Interviewer: How does a small helical binder grip a surface where exposed strands and hydrophobic side chains lie among arginine-rich loops? The target is a septum formation-related domain-containing protein from Nonomuraea.

Its sequence is: MPRTTPRGLIAACLALVLSACGSSTPEPFTETLPPGAEQRHATQLRPGDCLVSIPDDLIATLVPCGNPHAAEFAMIYVVPEGAWPGSAQAVRLAKSFCAPRMRVKPSRRNEVAVSALPPLEGDWPRHRTAYCLAAARHGQLVGRVLD

The starting 88-residue minibinder is: NNEFSPKFYDIVLKLALEFGKKYDPEDLESIFEYLKKVKEMGFSSKQFKYIVDVFYQYYIKRYFPDYSYEEFLEELKDKFDVSYLFKR

Designer: It has to cover greasy patches while satisfying nearby charges and backbone groups. All structures and binding effects here are computed, not measured. Each mutant is compared with the parent, the best binder so far.

Interviewer: Is binding lost with D53L+Y59N?

Designer: Yes, predicted binding declines sharply, and no reliable pose emerges. Binder D53, in helix 3, forms a salt bridge with target R128 that leucine cannot make. Y59 has no steady target contact, but replacing it might disturb the fold.

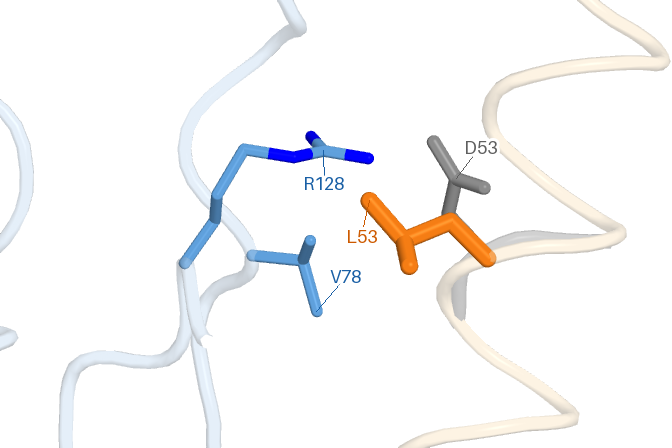
D53L overlaid on the parent's pose near target V78 and R128, with the old side chain gray, the new one orange and target residues blue. In every panel, a dashed line is a polar contact in that particular model; the description keeps to bonds found in a majority of the models.

Interviewer: Would you expect Y58M+E70M to destabilise the complex?

Designer: Yes, it is likely destabilised. Methionine still rests on target I76, as the tyrosine does, but helix 4 loses its salt bridge from E70 to target R126. The pose shifts, bringing binder K49 near the similarly charged target R128.

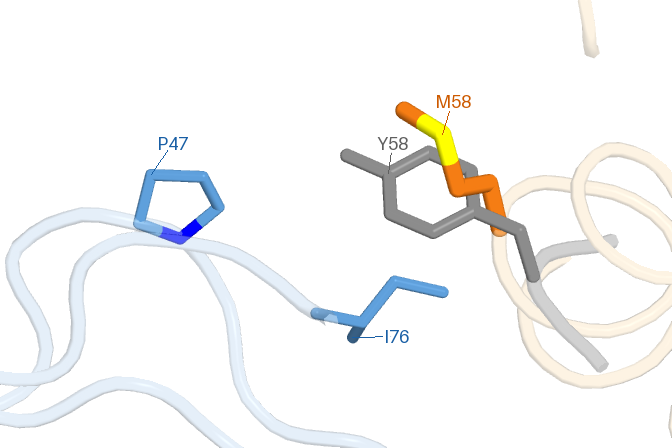
Y58M beside target P47 and I76.

Interviewer: What happens to affinity with Y50S+E70R?

Designer: Predicted affinity falls steeply, leaving the pose uncertain. Binder Y50 lies against target V78 and P80 and hydrogen-bonds to the V78 backbone. Serine is probably too short for that, while E70R turns target R126's salt-bridge partner positive.

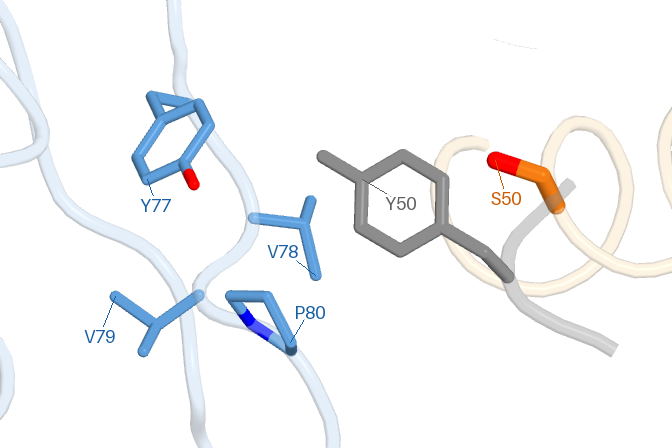
Y50S beside target V78 and P80.

Interviewer: Does L13Y+K61Q push affinity up or down, in your opinion?

Designer: Up, by prediction, so this becomes the parent. Binder K61 touches target T43 and hydrogen-bonds to H127; in a shifted pose, glutamine bonds to the target's R126 backbone instead. A neutral amide may suit that positive loop better. Neither residue at position 13, in helix 1, makes steady contact.

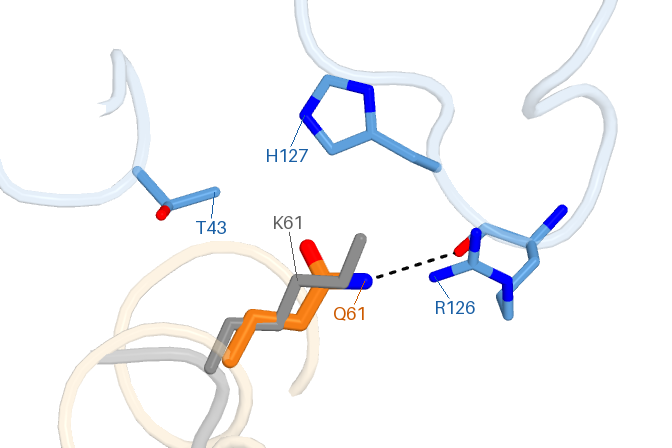
K61Q among target T43, R126 and H127.

Interviewer: Does D10L+R62M cost binding?

Designer: Yes, heavily in the prediction, with no trustworthy pose. Leucine removes helix 1's salt bridge to target R101. Binder R62 hydrogen-bonds with target Q44 and L45, and methionine has no comparable polar tip.

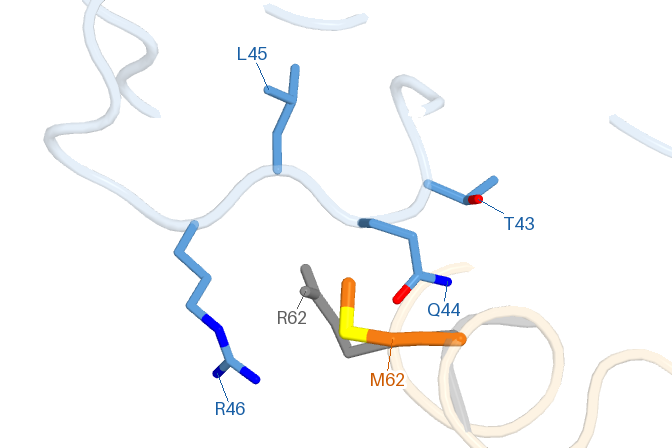
R62M overlaid on the parent's pose near target Q44, L45 and R46.

Interviewer: Would Y50K+Y58F destabilise the complex?

Designer: Yes, probably severely; no convincing pose remains. Lysine gives up the ring covering target V78 and P80. Phenylalanine, next to target I76, sheds only a hydroxyl, though its share of the effect is unknown.

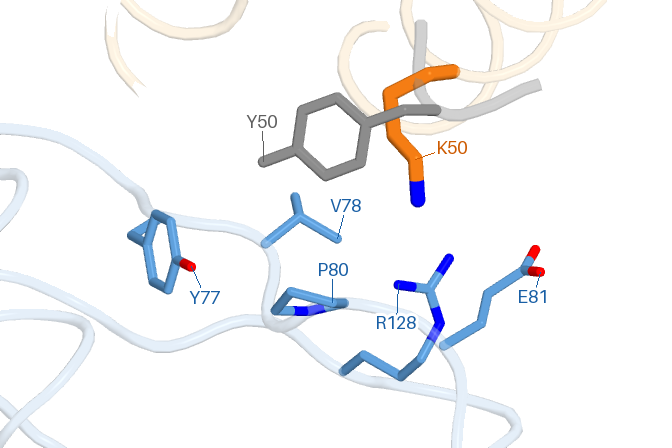
Y50K near target V78, P80 and R128.

Interviewer: What does Y9K+Q57L do to affinity?

Designer: Computed affinity plunges. Lysine keeps the tyrosine's contacts with target Y77 and F97. Binder Q57, however, hydrogen-bonds to target T129 and the backbone of R126 and R128, whereas leucine merely rests on V78. Losing that network is the likelier cause.

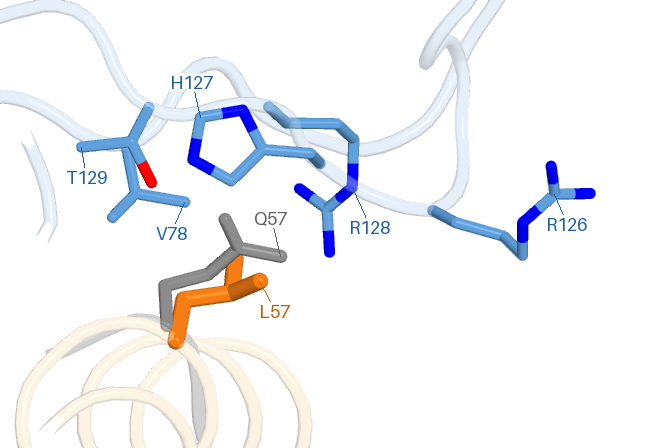
Q57L beside target V78 and R126 through T129.

Interviewer: Up or down for K49Y+Y58F?

Designer: Far down, as modelled, without a dependable pose. Tyrosine cannot replace binder K49's salt bridge to target E81. Y58F appears again, so the subtler change remains a suspect too.

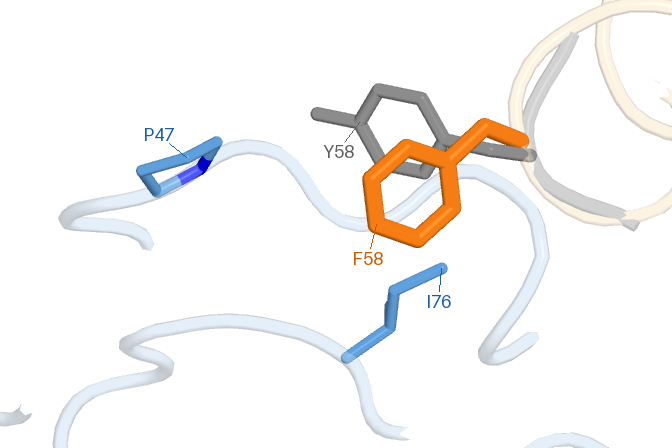
Y58F overlaid on the parent's pose beside target P47 and I76.

Interviewer: Is binding lost with D10S+Q61K?

Designer: Yes, predicted binding declines greatly. Serine only grazes target R101, so the salt bridge goes. The restored lysine trades the target's R126 backbone for H127, reversing a mutation the parent carries.

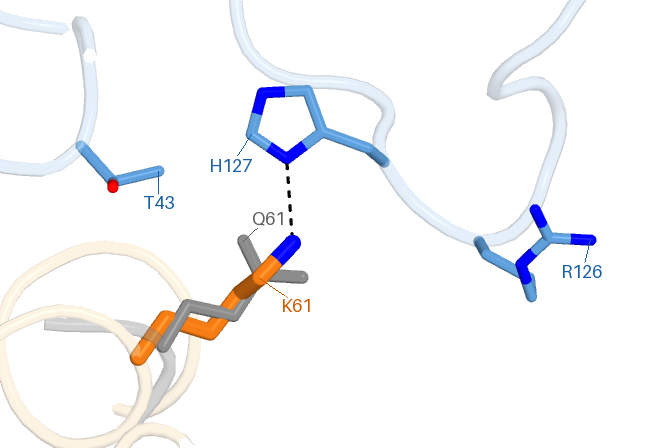
Q61K among target T43, R126 and H127.

Interviewer: Would you expect Y9L+K87R to destabilise the complex?

Designer: No, it is likely stabilised, and both mutations carry forward. Leucine gives up the tyrosine's packing and hydrogen bond with target Y77 but stays on F97, where a compact hydrophobe may fit better. Position 87, in the binder's tail, makes no steady contact either way, so the contacts don't fully explain this.

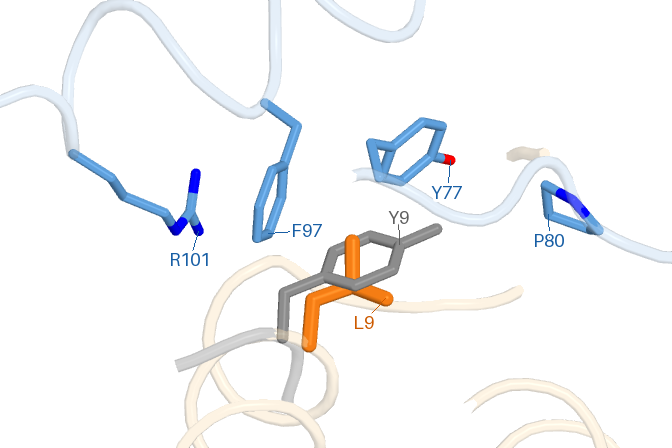
Y9L near target Y77 and F97.

Interviewer: What happens to affinity with Y50F+Y69D?

Designer: It is predicted to collapse, and the pose is unresolved. Phenylalanine lacks the hydroxyl for bonding to target V78's backbone. Binder Y69 has no steady target contact, but aspartate there could unsettle helix 4.

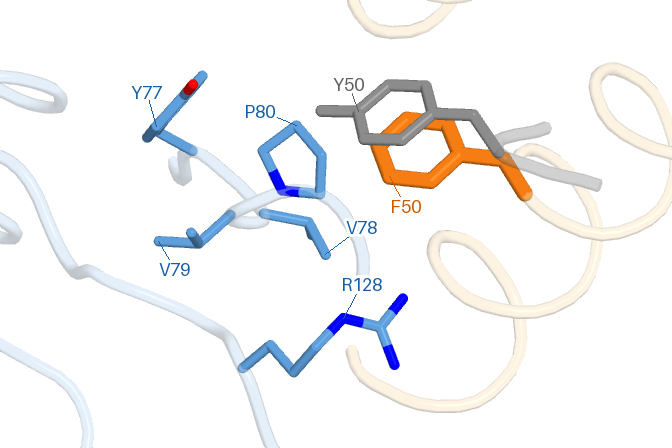
Y50F beside target V78 and P80.

Interviewer: Which way does N1L+R62N push affinity?

Designer: Strongly down, in the prediction. Leucine gains packing on target Q89 and L93. Asparagine keeps most of the arginine's contacts and hydrogen-bonds to target R46, removing a like-charge pairing. Binder D53 stops packing against target R128, but otherwise the contacts explain little.

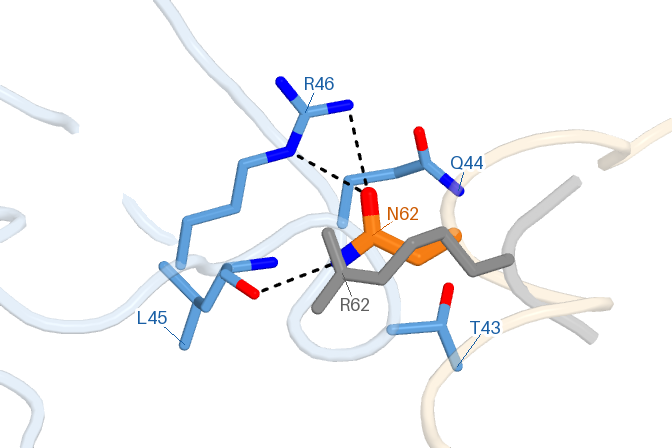
R62N beside target Q44, L45 and R46.

Interviewer: Does binding suffer with Q61S+Y69K?

Designer: Yes, computed binding weakens greatly. Binder Q61 only brushes several target residues in this parent, and serine brushes just T43. The new lysine approaches target R128, plausibly repelling it; the pose shifts, and binder D53's packing there disappears.

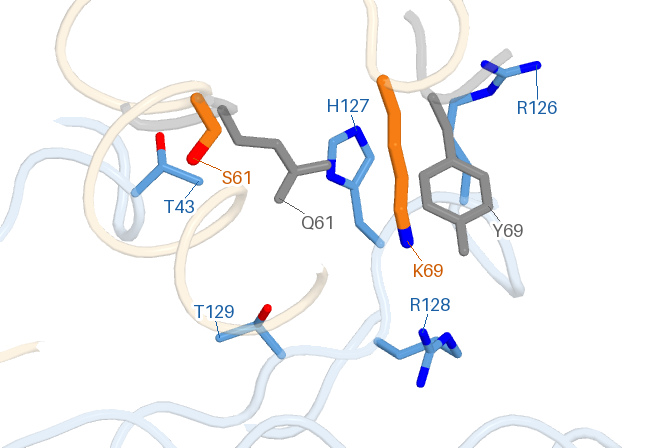
Q61S+Y69K near target T43, R126 and R128.

Interviewer: Would K39Y+R62Q destabilise the complex?

Designer: Yes, likely by a lot. Position 39, in helix 2, has no steady contact before or after. Glutamine barely reaches target Q44 and L45, losing the arginine's hydrogen bonds, and binder D53 again loses packing on target R128.

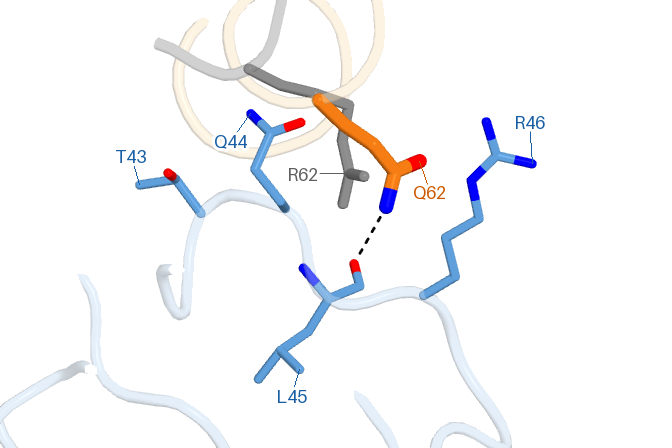
R62Q beside target Q44, L45 and R46.

Interviewer: How does affinity respond to Y50E+Y56D?

Designer: Predicted affinity falls. Glutamate abandons target V78 and P80, and binder F4 leaves P80 too. Aspartate turns a glancing contact with target R126 into a salt bridge, which may explain why this loss is milder than with the other position 50 mutants.

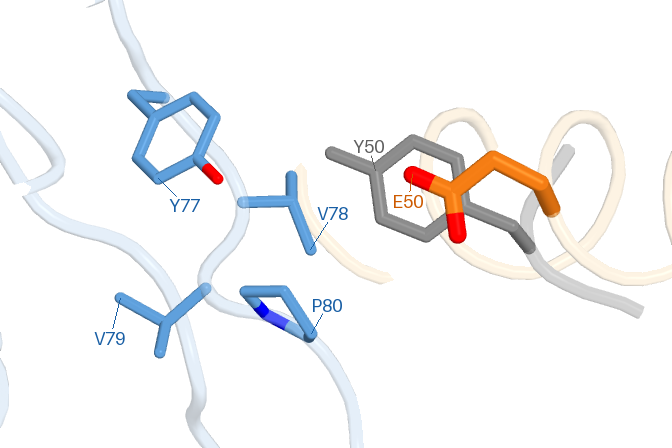
Y50E beside target V78 and P80.

Interviewer: What's your view of K14A+A16L, up or down?

Designer: Up, as computed, making it the parent. Neither original residue steadily touches the target, and the new leucine only skims target I76. The gain may come from how helix 1 packs or sits; direct contacts hardly account for it.

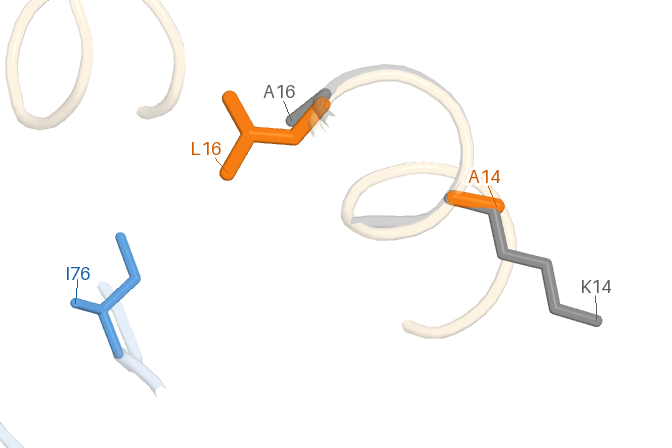
K14A+A16L with target I76.

Interviewer: Is binding lost with Y13F+R62M?

Designer: Yes, predicted binding declines. In this parent, binder Y13 packs against target I76 and F97 and hydrogen-bonds to the V78 backbone. In a shifted pose, phenylalanine touches target M75 and F97 without that bond. Methionine keeps a main-chain bond to target Q44 but loses the arginine's bonds to the backbone of T43 through L45.

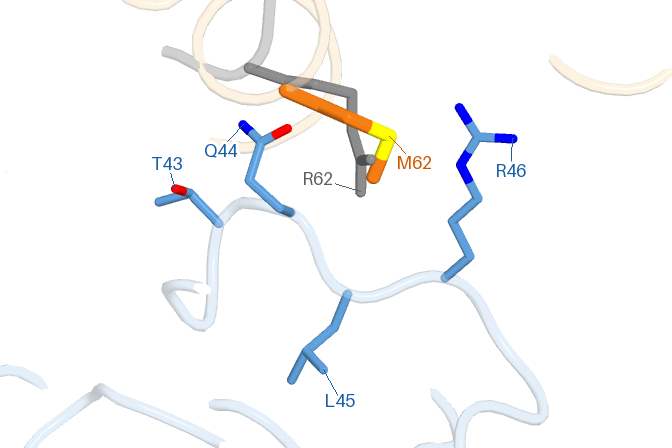
R62M beside target T43 through R46.

Interviewer: Do you expect Q57E+Q61F to destabilise the complex?

Designer: Yes, likely to a large degree. Glutamate bonds to target H127 and T129 but loses the backbone bonds, probably because it cannot donate hydrogens as an amide does. Phenylalanine packs against target T43 and H127, forfeiting the bond to R126's backbone.

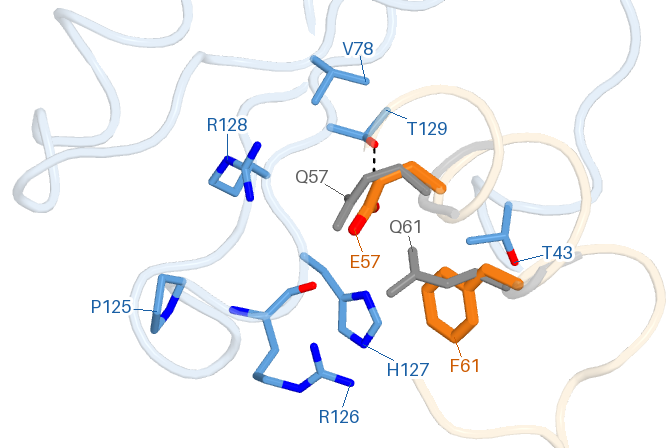
Q57E+Q61F near target T43 and R126 through T129.

Interviewer: What happens to affinity with D10E+L16V?

Designer: Predicted affinity drops sharply. Glutamate keeps the salt bridge to target R101, and valine loses only a faint touch on target I76. The contacts don't explain so large a fall; the longer acid or valine's poorer helix propensity might displace helix 1.

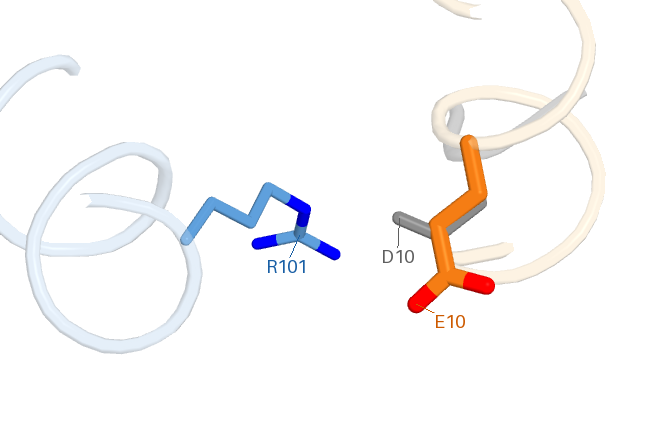
D10E beside target R101.

Interviewer: Which design comes out best overall?

Designer: The one carrying Y9L+L13Y+K14A+A16L+K61Q+K87R. Its predicted binding is far better than the start's, with a confidently modelled interface.

Its sequence is: NNEFSPKFLDIVYALLLEFGKKYDPEDLESIFEYLKKVKEMGFSSKQFKYIVDVFYQYYIQRYFPDYSYEEFLEELKDKFDVSYLFRR

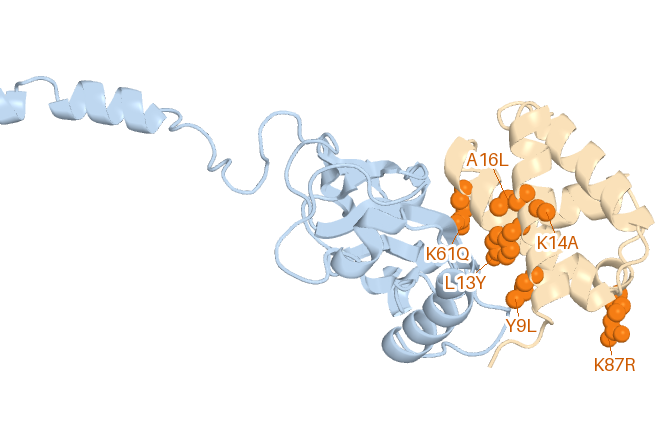
The final complex, with the target pale blue, the binder pale orange and side chains that differ from the start as orange spheres.

Interviewer: So what does this target want from a binder?

Designer: The predictions favor packing combined with hydrogen bonds to the target's backbone, although paired mutations leave individual credit uncertain. Binder tyrosines 13 and 50 do both along the target strand around V78. Binder L9 covers target F97, while F4, V54 and Y58 cover target P80, V78 and I76 respectively. Neutral amides at binder positions 57 and 61 suit the target backbone around R126, and the long binder R62 reaches target T43 through L45 despite nearby R46.

The favored salt bridges join binder D10, K49 and D53 to target R101, E81 and R128 respectively. The predictions argue against removing those charges, stripping the tyrosine hydroxyls, replacing the amides or R62 with hydrophobes, or adding positive charge near target R126 and R128.